# Mutations at the interface of a minibinder with CEBPZOS

The binder covers a mostly helical surface of protein CEBPZOS from Cucujiformia. This surface runs from a basic patch, along a hydrophobic stretch interrupted by a glutamate, to a cluster of aromatic residues.

Target sequence: MLIKNPKPAVRKWLKRGAVALFVIEGASFVGSYFLWYRVNTDRDTRKYLYQNYPSVLEAYYKIGETFDSQNQIRQIDLAYWNKES

Starting 94-residue minibinder: MEELLKEKYELNEKLFKIAEEKRDELSKEDREITFEFKAHKNVVKGINDFLEKIVKNSKSGNAYFFYYLHMGITKILIKGAIIMLKIFIKELQN

Modelled complex:
């Protein structure tokens, strides 16, 4: 019978993997919250995204509009930026 | 959205079962590996419950951006972790 138990290195790797998953989950939560907070409250951050990462800004607008039909952040931002030009 | 949460729980359950099936007769080290995966499962649940509260307490649809961003990042990372685990196990067999 050749069903093998995990080698000691595999067991340690699995433990390190579990800790890494824990850290990644926590870091993702904090990073995502901070990014959302900046994008949601700071028009200059959204202008940066409009100029450099328009796909990210489009996703932000679409999600807000999908879950809140009264969301007008896109229209307000565009009106503001057109006035600046 | 509920589908993404189910995928995270199913992924964690799969990893927990793998660790449990490889557990020998209850050595302290084998219990620690199983415990670490159980702890990660509890953290995933706790973070997800907290995210659901934020979404429910926000009247703005923009809170869903936060939710999708976190779920998207962790889904990609966890899928990557599974692929790396499968490769690692294959190298041990060869």
């Amino acid at each position: 019978m050749l069903i093998k138990n995990p080698k000691p290195a595999v067991r340690k790797w699995l433990k390190r993997g579990a800790v890494a998953l824990f850290v990644i989950e926590g870091a993702s939560f904090v990073g995502s919250y901070f990014l959302w907070y900046r994008v949601n409250t700071d028009r200059d951050t959204r202008k940066y995204l409009y100029q450099n990462y328009p796909s990210v800004l489009e996703a932000y607008y679409k999600i807000g509009e999908t879950f809140d039909s009264q969301n007008q952040i896109r229209q307000i931002d565009l009106a503001y930026w057109n006035k600046e030009s | 959205m509920e589908e993404l949460l189910k995928e995270k729980y199913e992924l964690n359950e799969k990893l927990f079962k793998i660790a449990e099936e490889k557990r020998d007769e209850l050595s302290k080290e084998d219990r620690e590996i199983t415990f670490e995966f159980k702890a990660h499962k509890n953290v995933v649940k706790g973070i997800n419950d907290f995210l659901e509260k934020i979404v429910k307490n926000s009247k703005s649809g923009n809170a869903y951006f936060f939710y999708y961003l976190h779920m998207g990042i962790t889904k990609i990372l966890i899928k990557g972790a599974i692929i790396m685990l499968k490769i690692f196990i294959k190298e041990l067999q060869n």

Binding has not been measured, and all structures and effects described here are computed predictions. Each mutant is built from and compared with the reference, the best design up to that point.

## V43L and F50V

When V43L and F50V are introduced into helix 2, the predicted complex is much tighter. The longer L43 keeps target F22 and also reaches E25, while V50 still meets target F29. Binder E29, E36 and A39 gain contacts, although K8 and T74 lose interactions with target E25. The helix may sit better, but neither mutation can be credited from this comparison alone. Both are carried forward.

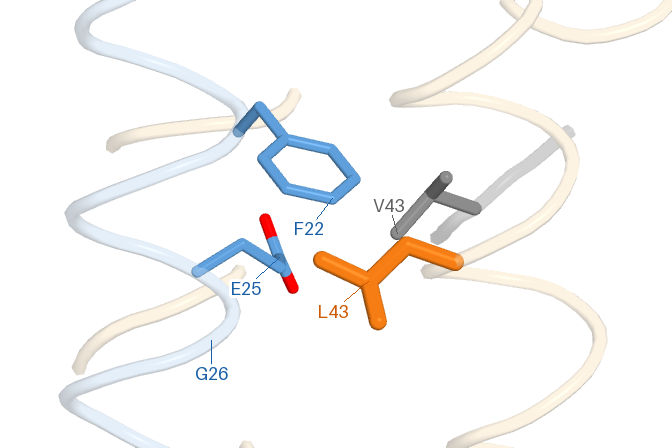
V43L beside target F22, E25 and G26, with the old side chain gray, the new one orange and target residues blue. Dashes in these pictures mark polar contacts in a single prediction; the description keeps to bonds found in a majority of the models.

## N62V and Y68H

Together, N62V and Y68H make predicted binding weaker. In helix 3, V62 retains the backbone hydrogen bond to target W36 but cannot reproduce asparagine's bonds to N40, Y60 and N71. H68 loses the tyrosine's contact with target F67. Either loss could contribute, and the reference stands.

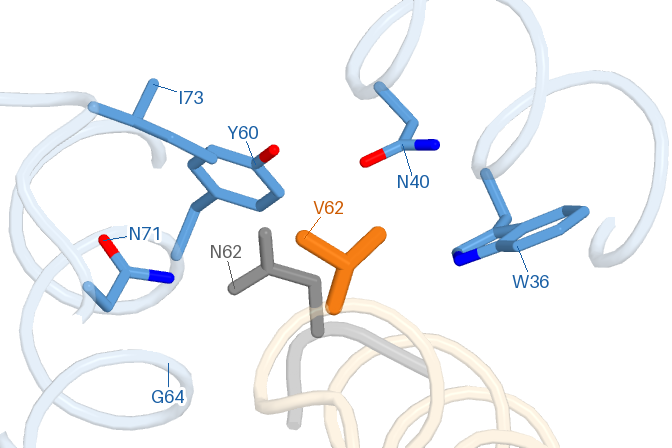
N62V among target W36, N40, Y60 and N71.

## D30P

The prediction for D30P is a large loss of binding. D30, in helix 2, forms a salt bridge with target R11, whereas proline makes no lasting contact. Binder E29 also leaves that arginine. Removing the charge is a likely cause, and proline may additionally disturb the helix. D30 stays.

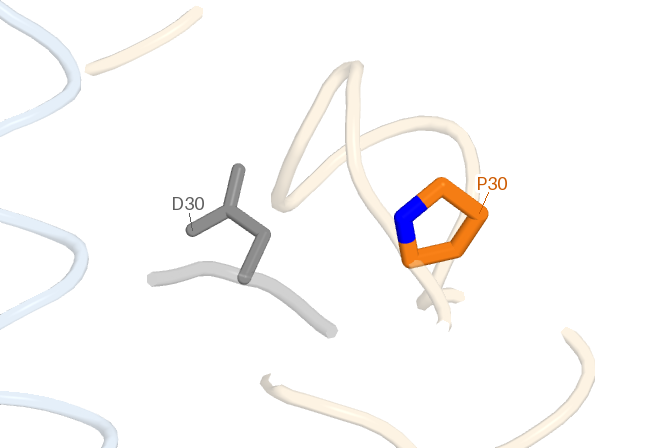
D30P, with the old binder overlaid on the new pose and no target residue near enough to draw.

## T74N

With T74N in helix 3, the modelled complex is about as tight as before. Threonine hydrogen-bonds to target E25, which asparagine only grazes, and binder H70 loses its hold on target S28. These interactions appear dispensable here, and the reference is unchanged.

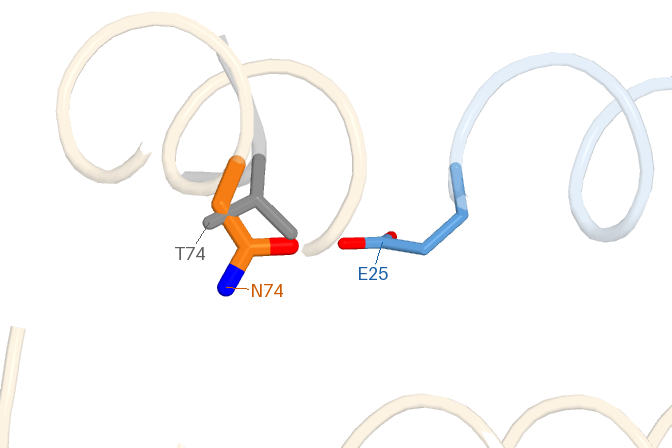
T74N beside target E25.

## L43R

L43R makes predicted binding much weaker. Arginine keeps leucine's contact with target F22 but loses E25, forming no salt bridge despite its charge. Binder E36 and A39 also lose contacts with target A18, V19 and F22. A long, charged side chain probably fits poorly against this hydrophobic stretch, and L43 is retained.

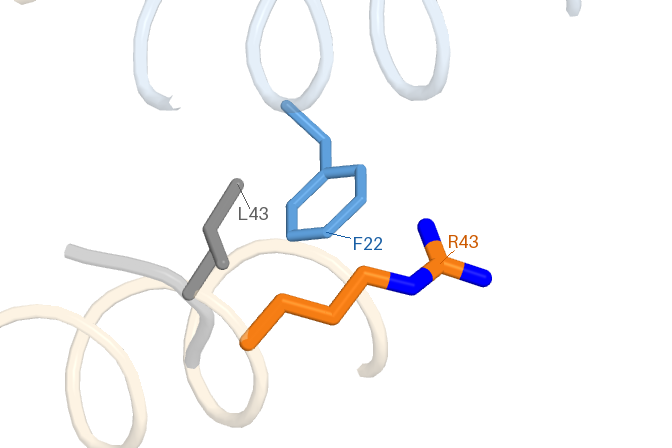
L43R beside target F22, with the old binder overlaid on the new pose.

## I54F

The computed result for I54F is a gain in binding. Isoleucine at this helix 2 position has no consistent partner on the target, but phenylalanine reaches target W36. The larger ring plausibly closes a gap and buries part of the tryptophan. Nearby, binder F65 exchanges target I63 for V39. This mutant becomes the reference.

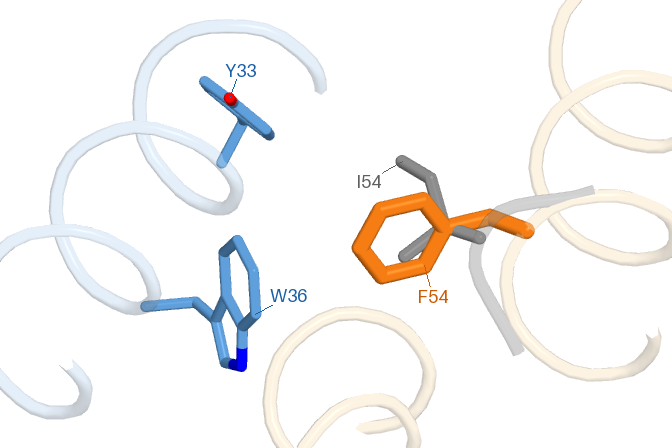
I54F beside target Y33 and W36.

## V50F

When V50F restores the starting residue, the predicted complex is essentially no different in strength. Both side chains rest against target F29, although binder I47 loses its contact with target E25. This tolerance suggests that V43L supplied the earlier paired gain, with the caveat that F54 is now present. V50 remains.

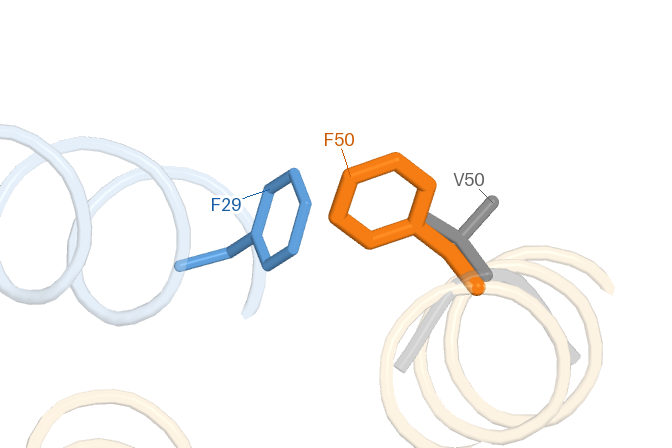
V50F beside target F29.

## L51Y

L51Y makes modelled binding much weaker. Both residues meet target F29 from helix 2, but the mutant rearranges contacts at binder I47, F65 and Y68. The bulkier, hydroxyl-bearing ring may crowd the interface, though the contacts do not clearly explain so large an effect. L51 is kept.

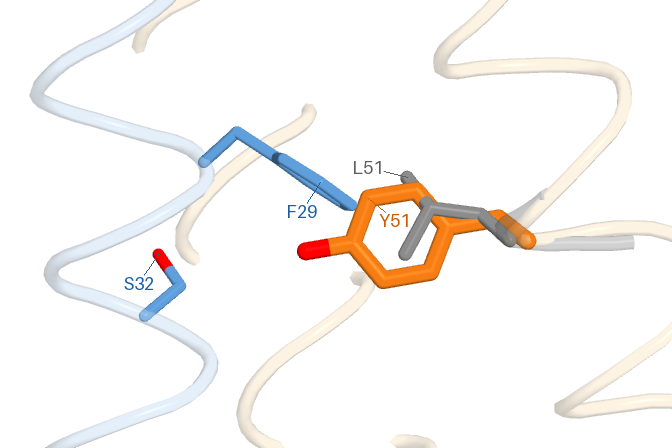
L51Y beside target F29 and S32.

## H70S

For H70S, the prediction is no appreciable change in binding. From helix 3, histidine makes hydrogen bonds involving target E25, S28, F29 and S32, while serine only brushes the last two. The network may contribute little because burying polar groups costs about as much as their bonds repay. The reference keeps H70.

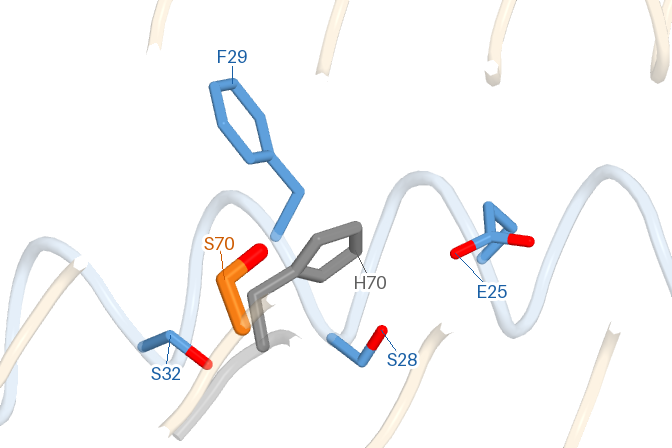
H70S among target E25, S28, F29 and S32.

## N62L

When N62L is introduced, the computed complex is weaker. Leucine keeps the backbone bond to target W36 and lies against Y60, G64 and I73, but gives up the hydrogen bonds to N40, Y60 and N71. Added nonpolar contact apparently cannot replace them, and N62 stays.

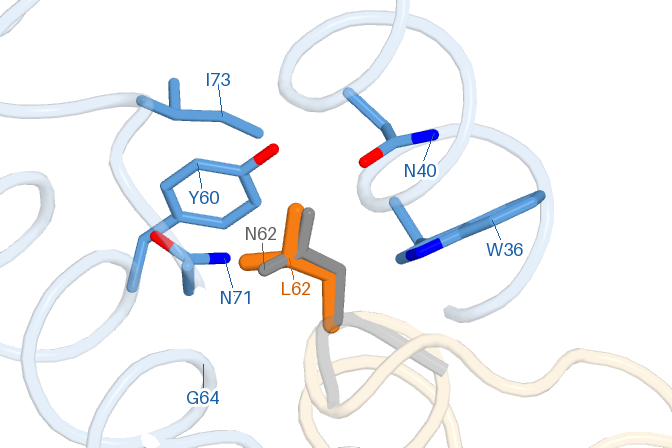
N62L among target W36, N40, Y60, G64, N71 and I73.

## H40M

H40M makes predicted binding much weaker. Histidine in helix 2 touches target L21 and hydrogen-bonds to E25, whereas methionine keeps only L21. Binder E32 and E36 lose contacts too. Unlike the bonds from positions 70 and 74, this link to the target glutamate may be needed to seat its helix. H40 is retained.

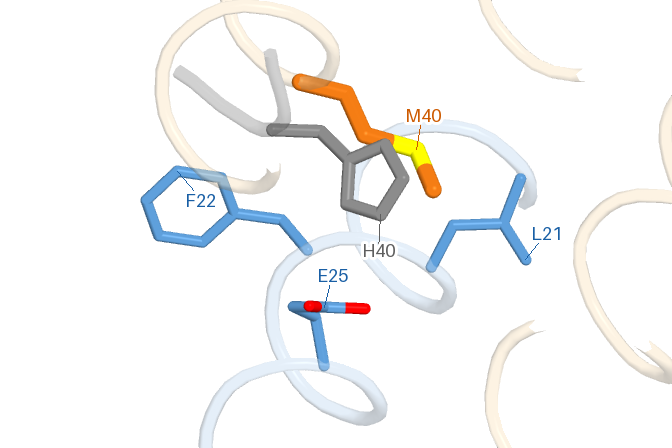
H40M beside target L21, F22 and E25.

## F54N

The modelled effect of F54N is a large loss of binding. The small, polar asparagine scarcely reaches target W36, where phenylalanine rested, and binder F65 loses target V39. As with the isoleucine comparison, covering the tryptophan appears to matter, and F54 remains.

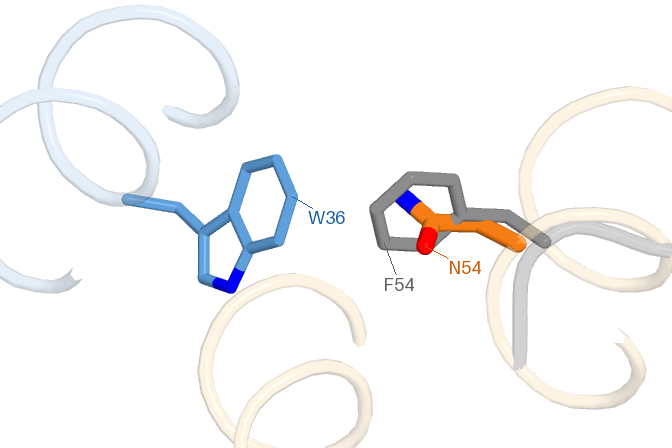
F54N beside target W36.

## E29R

With E29R in helix 2, the predicted complex is weaker. Glutamate lies against target R11, but arginine hardly contacts it, and binder E32 and I33 lose packing against target K15. Repulsion from the basic patch is a reasonable explanation. The reference keeps E29.

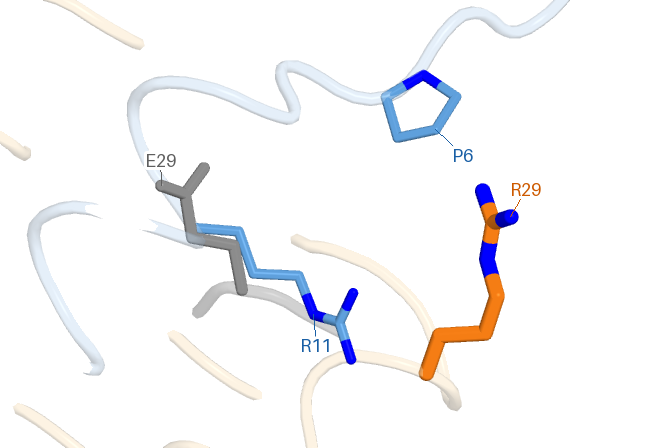
E29R near target P6 and R11, with the old binder overlaid on the new pose.

## F65Y

F65Y makes computed binding weaker. In helix 3, tyrosine preserves phenylalanine's contacts with target W36, V39 and Y60 and adds I63, so lost contacts cannot explain the result. Placing a hydroxyl in this hydrophobic cluster may carry a desolvation cost. F65 stays.

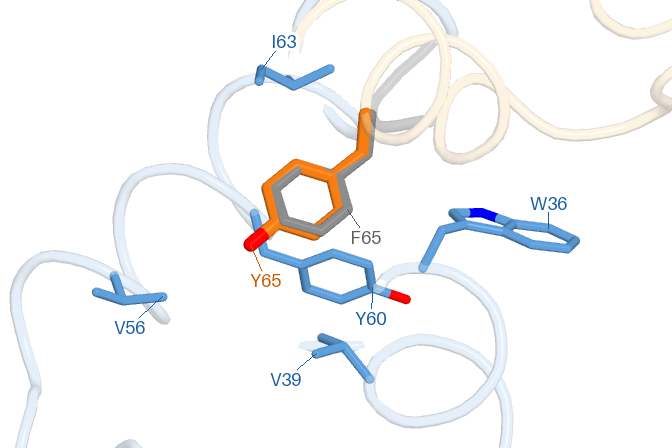
F65Y among target W36, V39, V56, Y60 and I63.

## Y68A and A81P

The prediction for Y68A with A81P, both in helix 3, is roughly unchanged binding. A68 gives up target F67 and only skims I63, while P81 meets target L21 as alanine did. Binder N62 and T74 lose hydrogen bonds to target N40 and E25, respectively. The pair seems tolerated, even though proline usually strains a helix, but it is not carried forward.

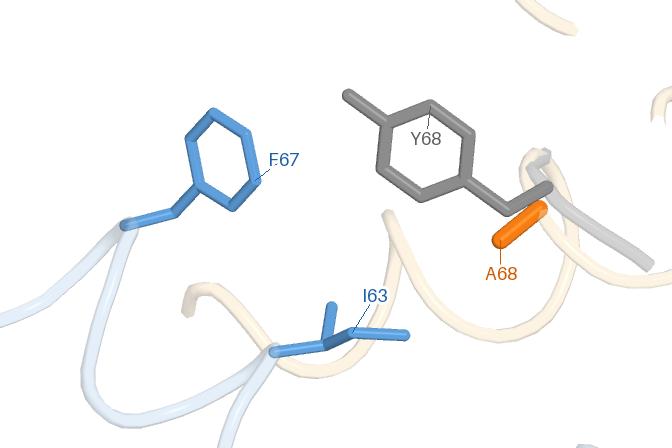
Y68A beside target I63 and F67.

## D30Q

When D30Q is introduced, the modelled complex is much weaker. Glutamine touches target P6 and R11 but cannot form aspartate's salt bridge, and target K15 switches its ionic partner from binder E32 to E36. Since glutamine suits helices, the loss shared with D30P points to the missing charge. D30 is kept.

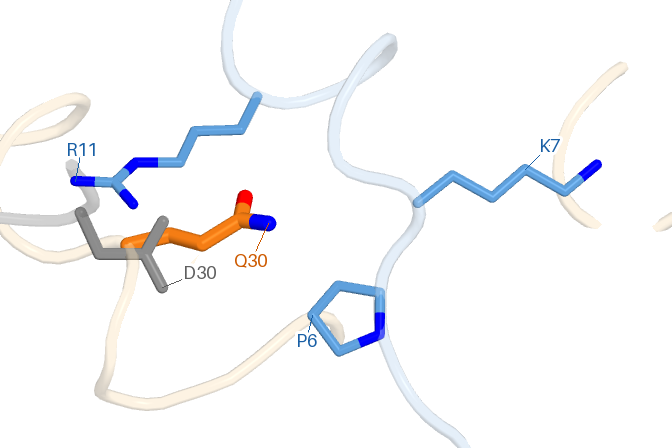
D30Q near target P6, K7 and R11.

## H40K and F65V

H40K with F65V makes predicted binding much weaker. In the reference, H40 engages target L21 and E25, and F65 sits among target W36, V39 and Y60. The mutant cannot be placed reliably on the target, so its contacts are unknown. Lysine may lack histidine's geometry and valine may underfill the cluster, but their effects cannot be separated. Neither is adopted.

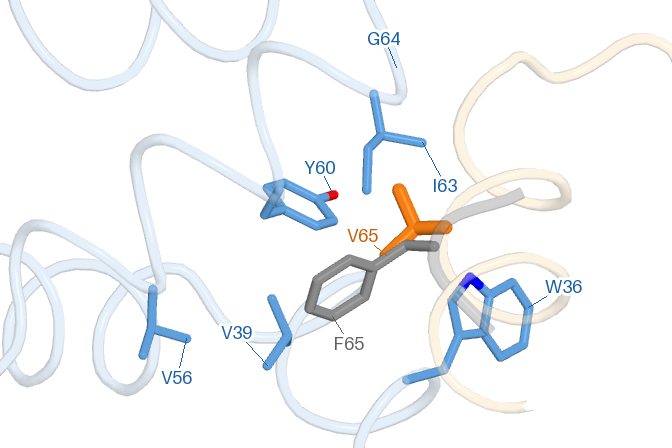
F65V among target W36, V39, Y60 and I63.

## N62H and A81L

The computed outcome for N62H with A81L is a loss of binding. H62 keeps bonds to target W36 and N71, but loses N40 and bonds to Y60 through that residue's backbone. L81 extends alanine's contact with target L21 to G17 and A20, while binder E32 and E36 lose contacts. Altered polar geometry or added bulk could be responsible, and the reference stands.

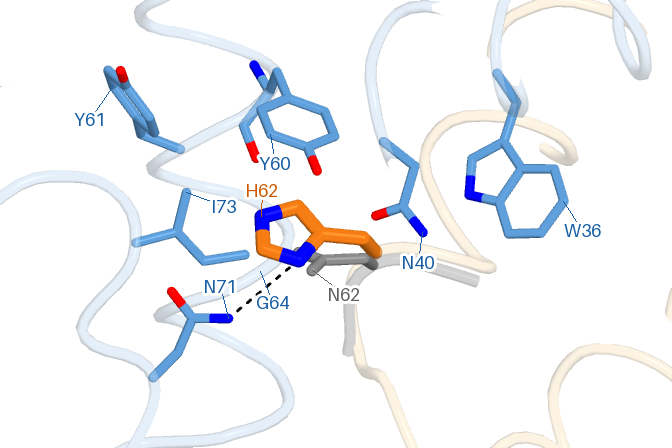
N62H among target W36, N40, Y60 and N71.

## T74Q

When T74Q is introduced, the predicted complex is tighter. Glutamine keeps threonine's hydrogen bond to target E25 and also lies against that residue, while binder F37 gains target L21. Because T74N loses the bond without evident cost, the benefit probably comes from glutamine's longer reach and added packing. T74Q is carried forward.

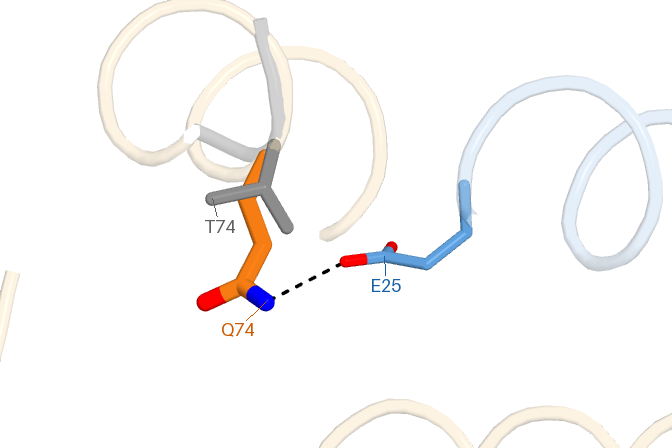
T74Q beside target E25.

## The design with V43L, F50V, I54F and T74Q

The best design of the series carries these four mutations and has a confidently modelled interface. It is predicted to bind much more strongly than the starting design.

Final sequence: MEELLKEKYELNEKLFKIAEEKRDELSKEDREITFEFKAHKNLVKGINDVLEKFVKNSKSGNAYFFYYLHMGIQKILIKGAIIMLKIFIKELQN

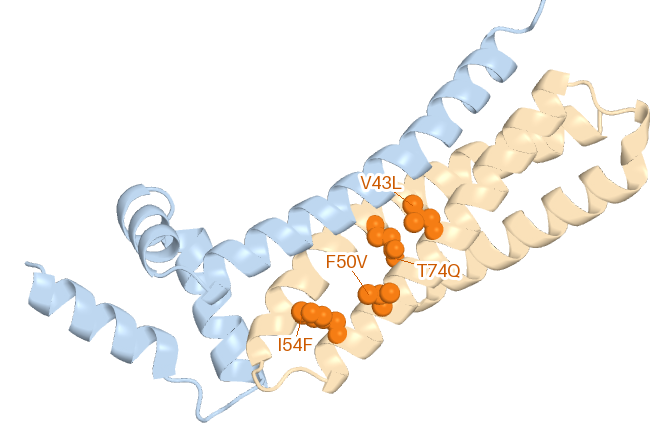
The whole final complex, with the target pale blue, the binder pale orange and side chains that differ from the start as orange spheres.

## What the target wants from a binder

At the basic patch around target R11 and K15, the predictions favor acidic binder residues, notably D30 and also E29. Along the central stretch, they favor H40 bonded to target E25, leucine at 43 against target F22, and leucine at 51 against target F29. Glutamine suits position 74, where it both bonds to and rests on target E25. At the aromatic cluster around target W36 and Y60, they favor phenylalanine at binder positions 54 and 65, with a hydrogen-bonding asparagine at 62.

The changes to avoid, according to the predictions, are removing the charge at 30, placing arginine at 29 or 43, and substituting nonpolar side chains at 40 or 62. Tyrosine at 51 or 65 and a small polar residue at 54 are also disfavored. Positions 50 and 70 tolerate the substitutions tried, as do 68 and 81 in the Y68A and A81P pair, so contact with the target does not by itself show that a residue carries the interface.